# Mutating a minibinder against a DUF806 family protein

The target is a DUF806 family protein from Limosilactobacillus gastricus.

Target sequence: MTPTAYIVGMLTDNAESLGIEESNICAFMIDDDLIDHGKPIVVVSENAAGSHDYGNNNILGTLRRIQIEFYYPRDFDGDMELIESRVKGLLHDNNIRCYSDAGHILAPDNLNITNTLHFNYMKYERN

Starting binder sequence: NHRRRKIEERFERSQEELREVLEEVKKSGDKILERVLEQFTKIPVEQARKISEERIEQMREFLREELKEFPHLQEEAEQFLKDVREISRQ

All structures and effects on binding described here are computed predictions, and none has been measured.

## I43->F + E65->A

What happens when binder loop residue I43 becomes phenylalanine and E65, in helix 4, becomes alanine?

Prediction: Affinity falls. I43 originally rests against target M29 and E65 against target T2, but the variant cannot be placed reliably. A bulkier ring or a shortened side chain could each disturb the fit. The starting sequence remains the working design.

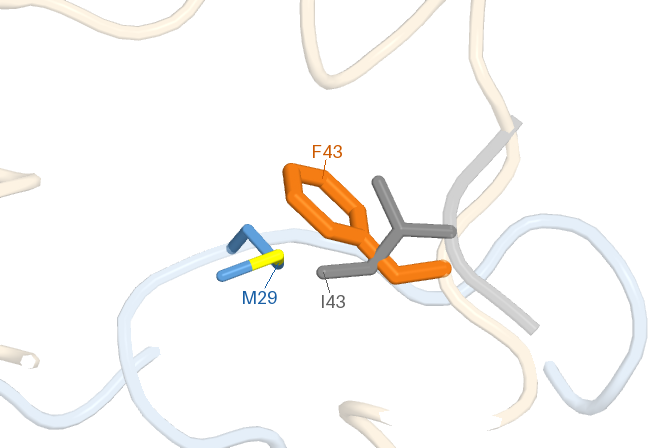
I43->F near target M29, with the old side chain gray, the new one orange and target residues blue. In every panel, a dashed line is a polar contact in that particular model; the text goes by what most predictions agree on, which may be fewer bonds.

## F40->Y

How does adding a hydroxyl to F40, in binder helix 2, affect binding?

Prediction: The variant is expected to bind far more weakly. F40 packs against target F28, whereas tyrosine yields no dependable pose. This aromatic contact may leave no room or hydrogen-bond partner for a hydroxyl. F40 stays.

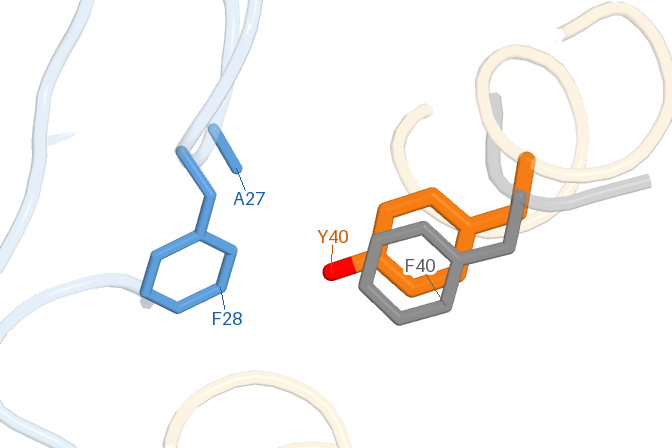
F40->Y beside target A27 and F28.

## Q58->N

What follows from shortening Q58, in binder helix 4, by one carbon?

Prediction: Affinity rises. Like glutamine, asparagine touches target F28 and E46 and hydrogen-bonds to the E46 backbone. Elsewhere, binder V36 loses its packing on target A27, as does binder E66 on target T2, so the contacts do not explain the gain. N58 enters the working design.

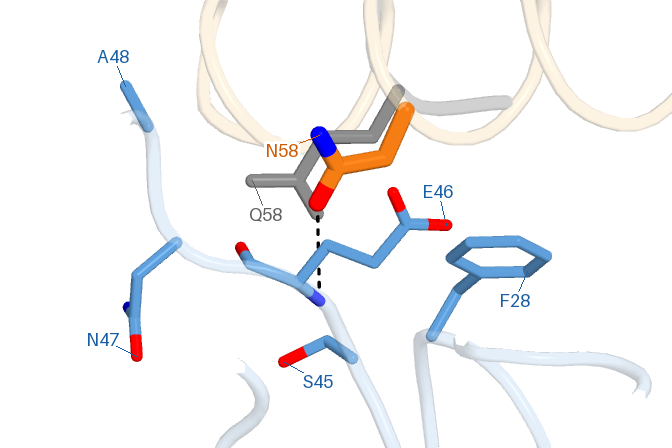
Q58->N with target F28, S45 and E46.

## E54->S + R55->E

How does the binder fare with serine at 54 and glutamate at 55, both in helix 4?

Prediction: Affinity drops sharply. E54 only grazes target E46, N47 and A48, while R55 packs on target F28 and S45 and hydrogen-bonds to the F28 backbone. No reliable pose emerges for the variant. A negative charge may suit this spot near aromatic F28 and acidic E46 poorly, though serine could also contribute. Neither mutation is kept.

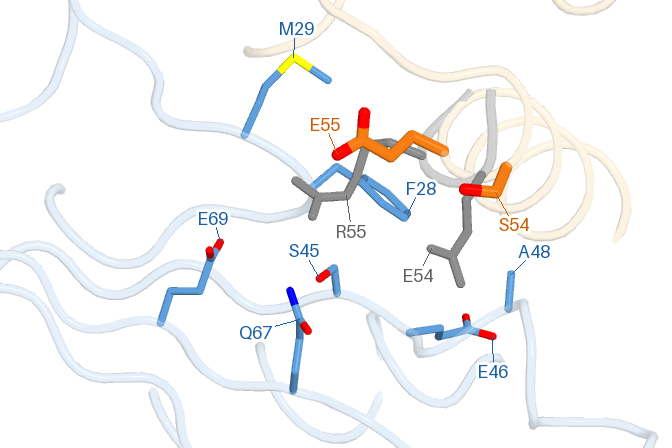
R55->E + E54->S near target F28, S45, E46 and A48.

## R55->M + N58->Q

What if helix 4 takes methionine at 55 and returns to glutamine at 58?

Prediction: This variant is modelled to bind more tightly. M55 still packs on target F28, giving up arginine's backbone hydrogen bond and S45 contact, and Q58 makes the same contacts as N58. Binder R35 gains a salt bridge to target E22, binder E66 packs on target A5, and binder E61 no longer sits close to the like-charged target E46.

Both mutations carry forward. The working design now differs from the start only by R55->M, which isolates methionine as helpful, plausibly because its flexible, nonpolar chain suits the F28 ring.

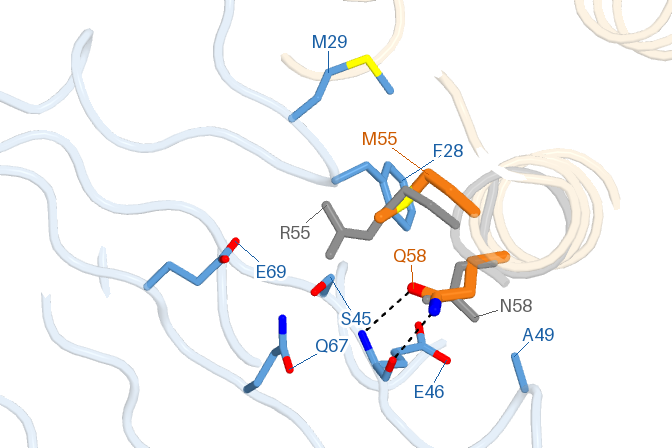
N58->Q + R55->M around target F28, M29 and E46.

## I32->S + E38->Y

What do serine at 32 and tyrosine at 38 do in binder helix 2?

Prediction: Affinity is lower. I32 covers A5, V8 and G9 on a target helix, but serine reaches only A5, adding a hydrogen bond to its backbone. Y38 touches target L34, where E38 had no lasting contact. Binder Q39, Q47 and E65 also lose contacts, though Q39 picks up target C26. Reduced coverage of V8 may matter, but the mutations cannot be separated, and both are dropped.

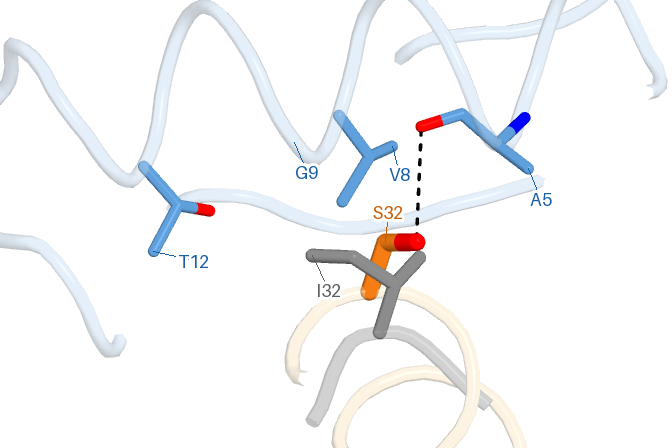
I32->S facing target A5, V8, G9 and T12.

## I43->V

What is the effect of trimming binder loop residue I43 to valine?

Prediction: The binder is expected to hold more weakly. Both side chains touch target M29, and binder E54 even gains a hydrogen bond to the backbone of target A48. The contacts offer no clear explanation, although valine may fill the space less well. I43 is retained.

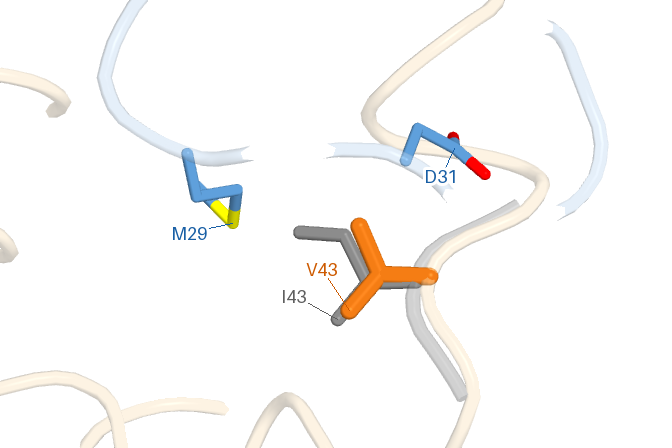
I43->V near target M29 and D31.

## E65->R

How does reversing the charge at 65, in binder helix 4, play out?

Prediction: Affinity is much lower. E65 lies against target M1 and T2 and hydrogen-bonds to the M1 backbone. With arginine, the complex has no trustworthy arrangement. An acid may suit the target's amino terminus better than a long, positive side chain does. The working design keeps E65.

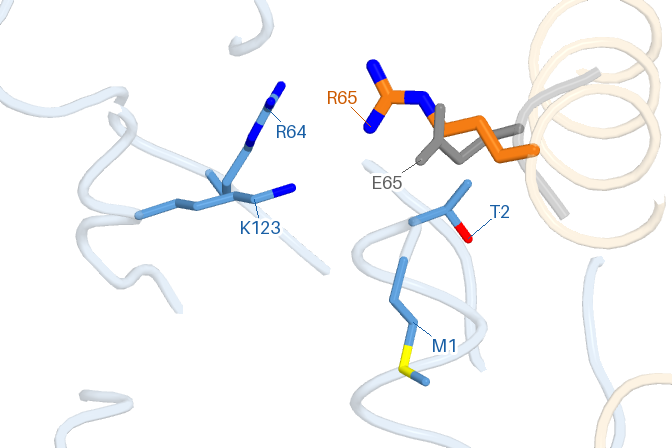
E65->R with target M1, T2, R64 and K123.

## I32->T

What happens with threonine in place of I32 in binder helix 2?

Prediction: Tighter binding is expected. Threonine keeps isoleucine's packing on target A5 and V8 but leaves G9, and binder I43 loses touch with target M29. These losses do not account for the improvement. Unlike serine, threonine has a branching methyl group, which may preserve the V8 contact in a compact side chain. T32 is adopted.

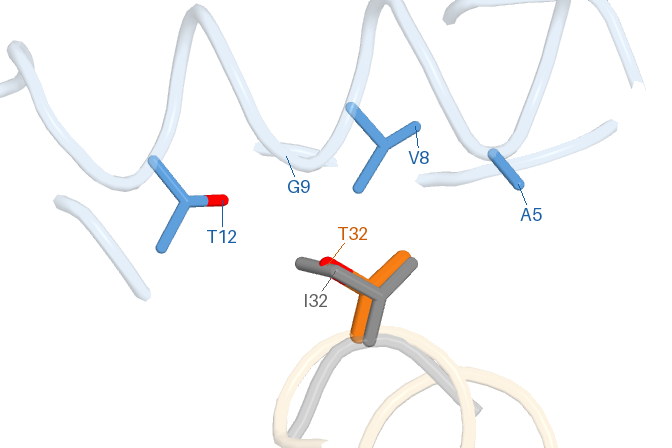
I32->T facing target A5, V8, G9 and T12.

## Q47->K + E66->N

What comes of lysine at 47, in binder helix 3, together with asparagine at 66, in helix 4?

Prediction: Affinity falls steeply. K47 keeps glutamine's hydrogen bond to the target I30 backbone and adds a salt bridge to target D32. It stops packing on target M29, which binder I43 touches again. E66 had packed on target M1 and A5 and hydrogen-bonded to the T2 backbone, whereas the shorter N66 only brushes them. That loss may outweigh the salt bridge, but neither mutation is isolated. Both are discarded.

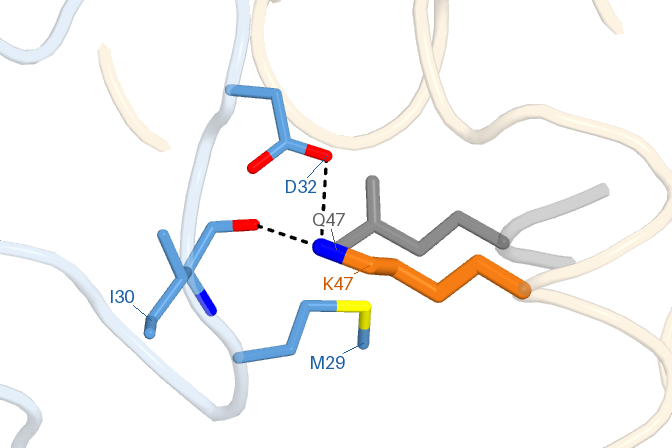
Q47->K beside target M29, I30 and D32.

## R35->H

How does histidine compare with arginine at 35, in binder helix 2?

Prediction: Affinity is higher. R35 hydrogen-bonds to target T12 and to the backbones of E22 and I25. Histidine keeps the I25 bond and packs against T12 and E22, while binder M55 gains contact with target S45. A compact ring may fit here better than a long, flexible chain, even with fewer hydrogen bonds. H35 joins the working design.

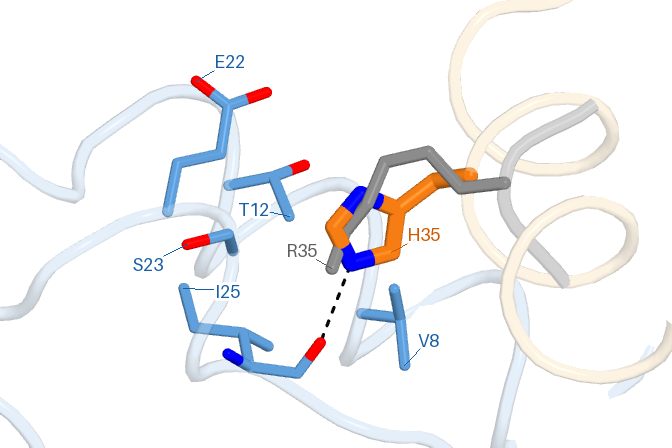
R35->H among target T12, E22 and I25.

## Q39->L

What does leucine do in place of Q39 in binder helix 2?

Prediction: Binding is modelled to be far weaker. Q39 packs on target C26 and hydrogen-bonds to the A27 backbone. Leucine touches target C26, D31 and L34 but cannot make that bond. Binder H35 also loses its packing on target T12 and E22, and M55 on target S45. The target strand probably needs a polar partner here, so Q39 stays.

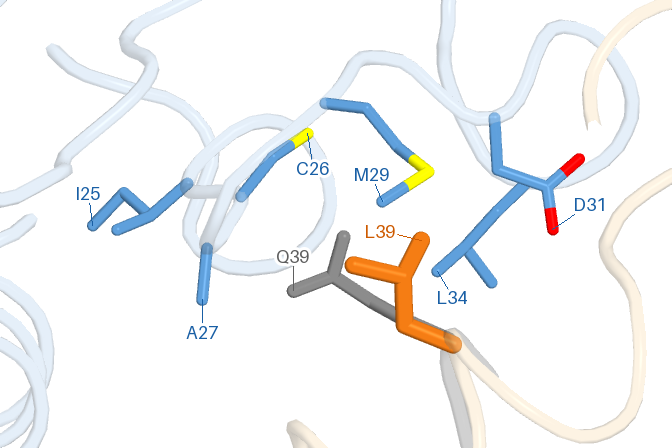
Q39->L near target C26, A27, D31 and L34.

## E66->P

How does the binder respond to proline at 66, in helix 4?

Prediction: Affinity declines greatly. E66 touches target M1 and A5 and hydrogen-bonds to the T2 backbone, and no credible pose is found with proline. Proline cannot supply that side-chain bond and may also distort the helix. The mutation is set aside.

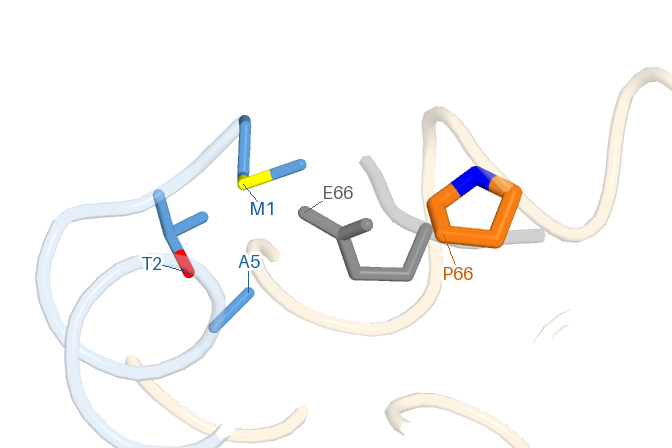
E66->P by target M1, T2 and A5.

## H35->Q + M59->Q

What if glutamine replaces both H35 in binder helix 2 and M59 in helix 4?

Prediction: Much weaker binding is expected. H35 engages target T12, E22 and I25, and M59 packs on target F28 and M29. The variant has no reliable placement. Losing the ring or putting an amide against a hydrophobic patch could each be responsible. The working design is unchanged.

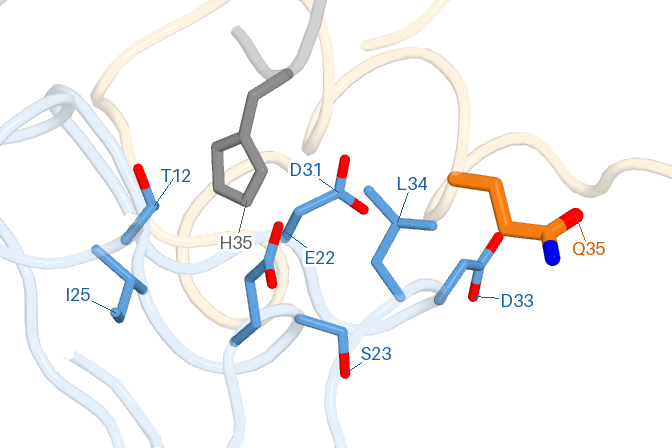
H35->Q near target T12, E22 and I25, with the variant laid onto the earlier design's pose.

## E61->D + F62->Y

What results from aspartate at 61 and tyrosine at 62, in binder helix 4?

Prediction: Affinity is far lower. Either acid at 61 only skims target T2. Y62 keeps phenylalanine's packing on target A5 and F28 and adds T2, while binder E66 loses its packing on target M1. The hydroxyl may crowd this site, or aspartate may weaken the helix, but the contacts do not settle it. Neither mutation is kept.

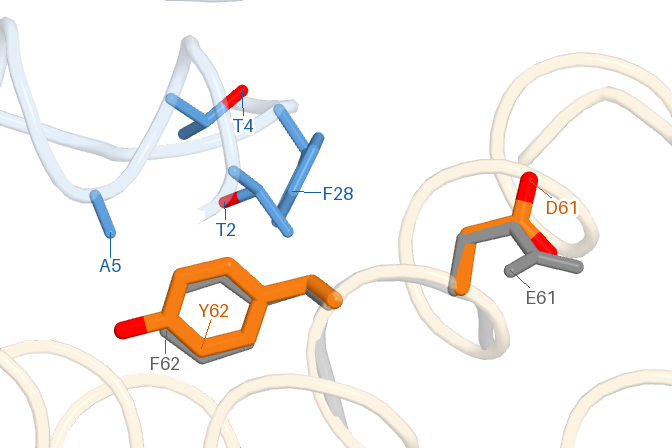
F62->Y + E61->D near target T2, A5 and F28.

## D30->N + E34->A

What is the effect of removing two binder acids, D30 in a loop and E34 in helix 2?

Prediction: Affinity increases. Neither position has a persistent target contact before or after, and binder K42 loses its packing on target L34, so direct contacts give no explanation. Less negative charge might suit this acidic target, or alanine might steady the helix. Both mutations carry forward.

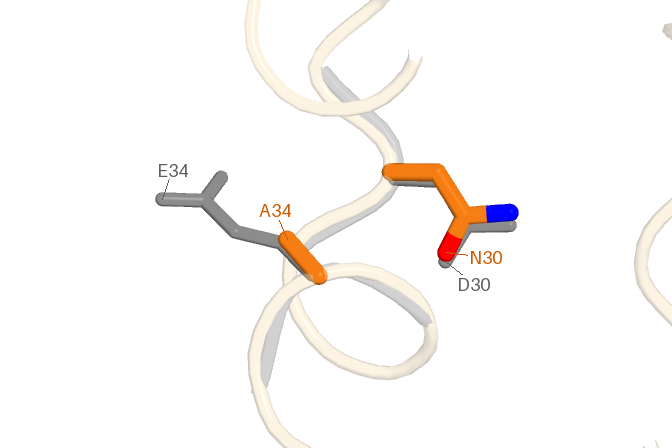
D30->N + E34->A, with no target residue close enough to be drawn.

## E61->S

What happens when E61, in binder helix 4, becomes serine?

Prediction: Affinity is essentially unchanged. Both side chains barely reach target T2, suggesting that this position contributes little directly. E61 remains.

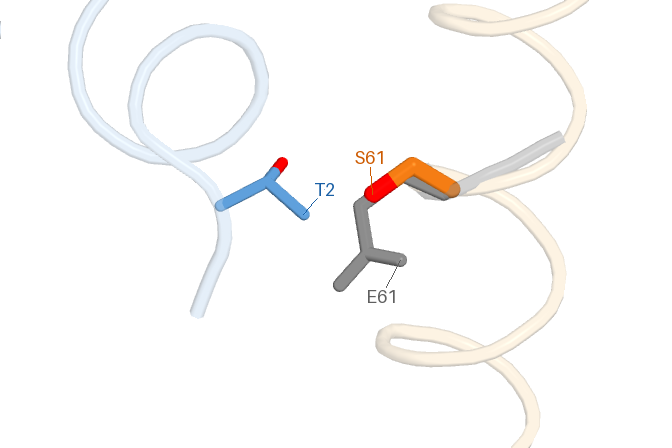
E61->S near target T2.

## The resulting binder

The best design carries D30->N + I32->T + E34->A + R35->H + R55->M. It has a confidently modelled interface and is predicted to bind far more tightly than the start.

Final binder sequence: NHRRRKIEERFERSQEELREVLEEVKKSGNKTLAHVLEQFTKIPVEQARKISEEMIEQMREFLREELKEFPHLQEEAEQFLKDVREISRQ

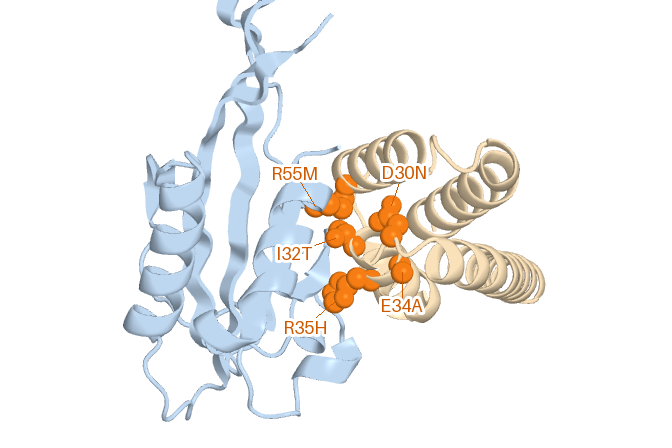
The final complex, with the target pale blue, the binder pale orange and side chains that differ from the start as orange spheres.

## What this target wants from a binder

The predictions favor nonpolar side chains around target F28 and M29, supplied by binder F40, I43, I51, M55, M59 and F62. Methionine is preferred to arginine at 55, and isoleucine to valine at 43. Against the target helix bearing A5, V8 and T12, they favor compact threonine at binder 32 and histidine at 35.

Around this patch, the favored side chains hydrogen-bond to the target backbone: binder H35 to I25, Q39 to A27 and M29, Q47 to I30, and Q58 (or asparagine) to E46. Binder glutamates 65 and 66 do the same with target M1 and T2.

The predictions argue against tyrosine at binder 40, leucine at 39, arginine at 65 and proline at 66. Glutamate at 55, glutamine at 59 and tyrosine at 62 are suspect, though each appears only alongside another mutation. Replacing the acids at 30 and 34 together is favored, while an added salt bridge or extra packing does not guarantee higher predicted affinity.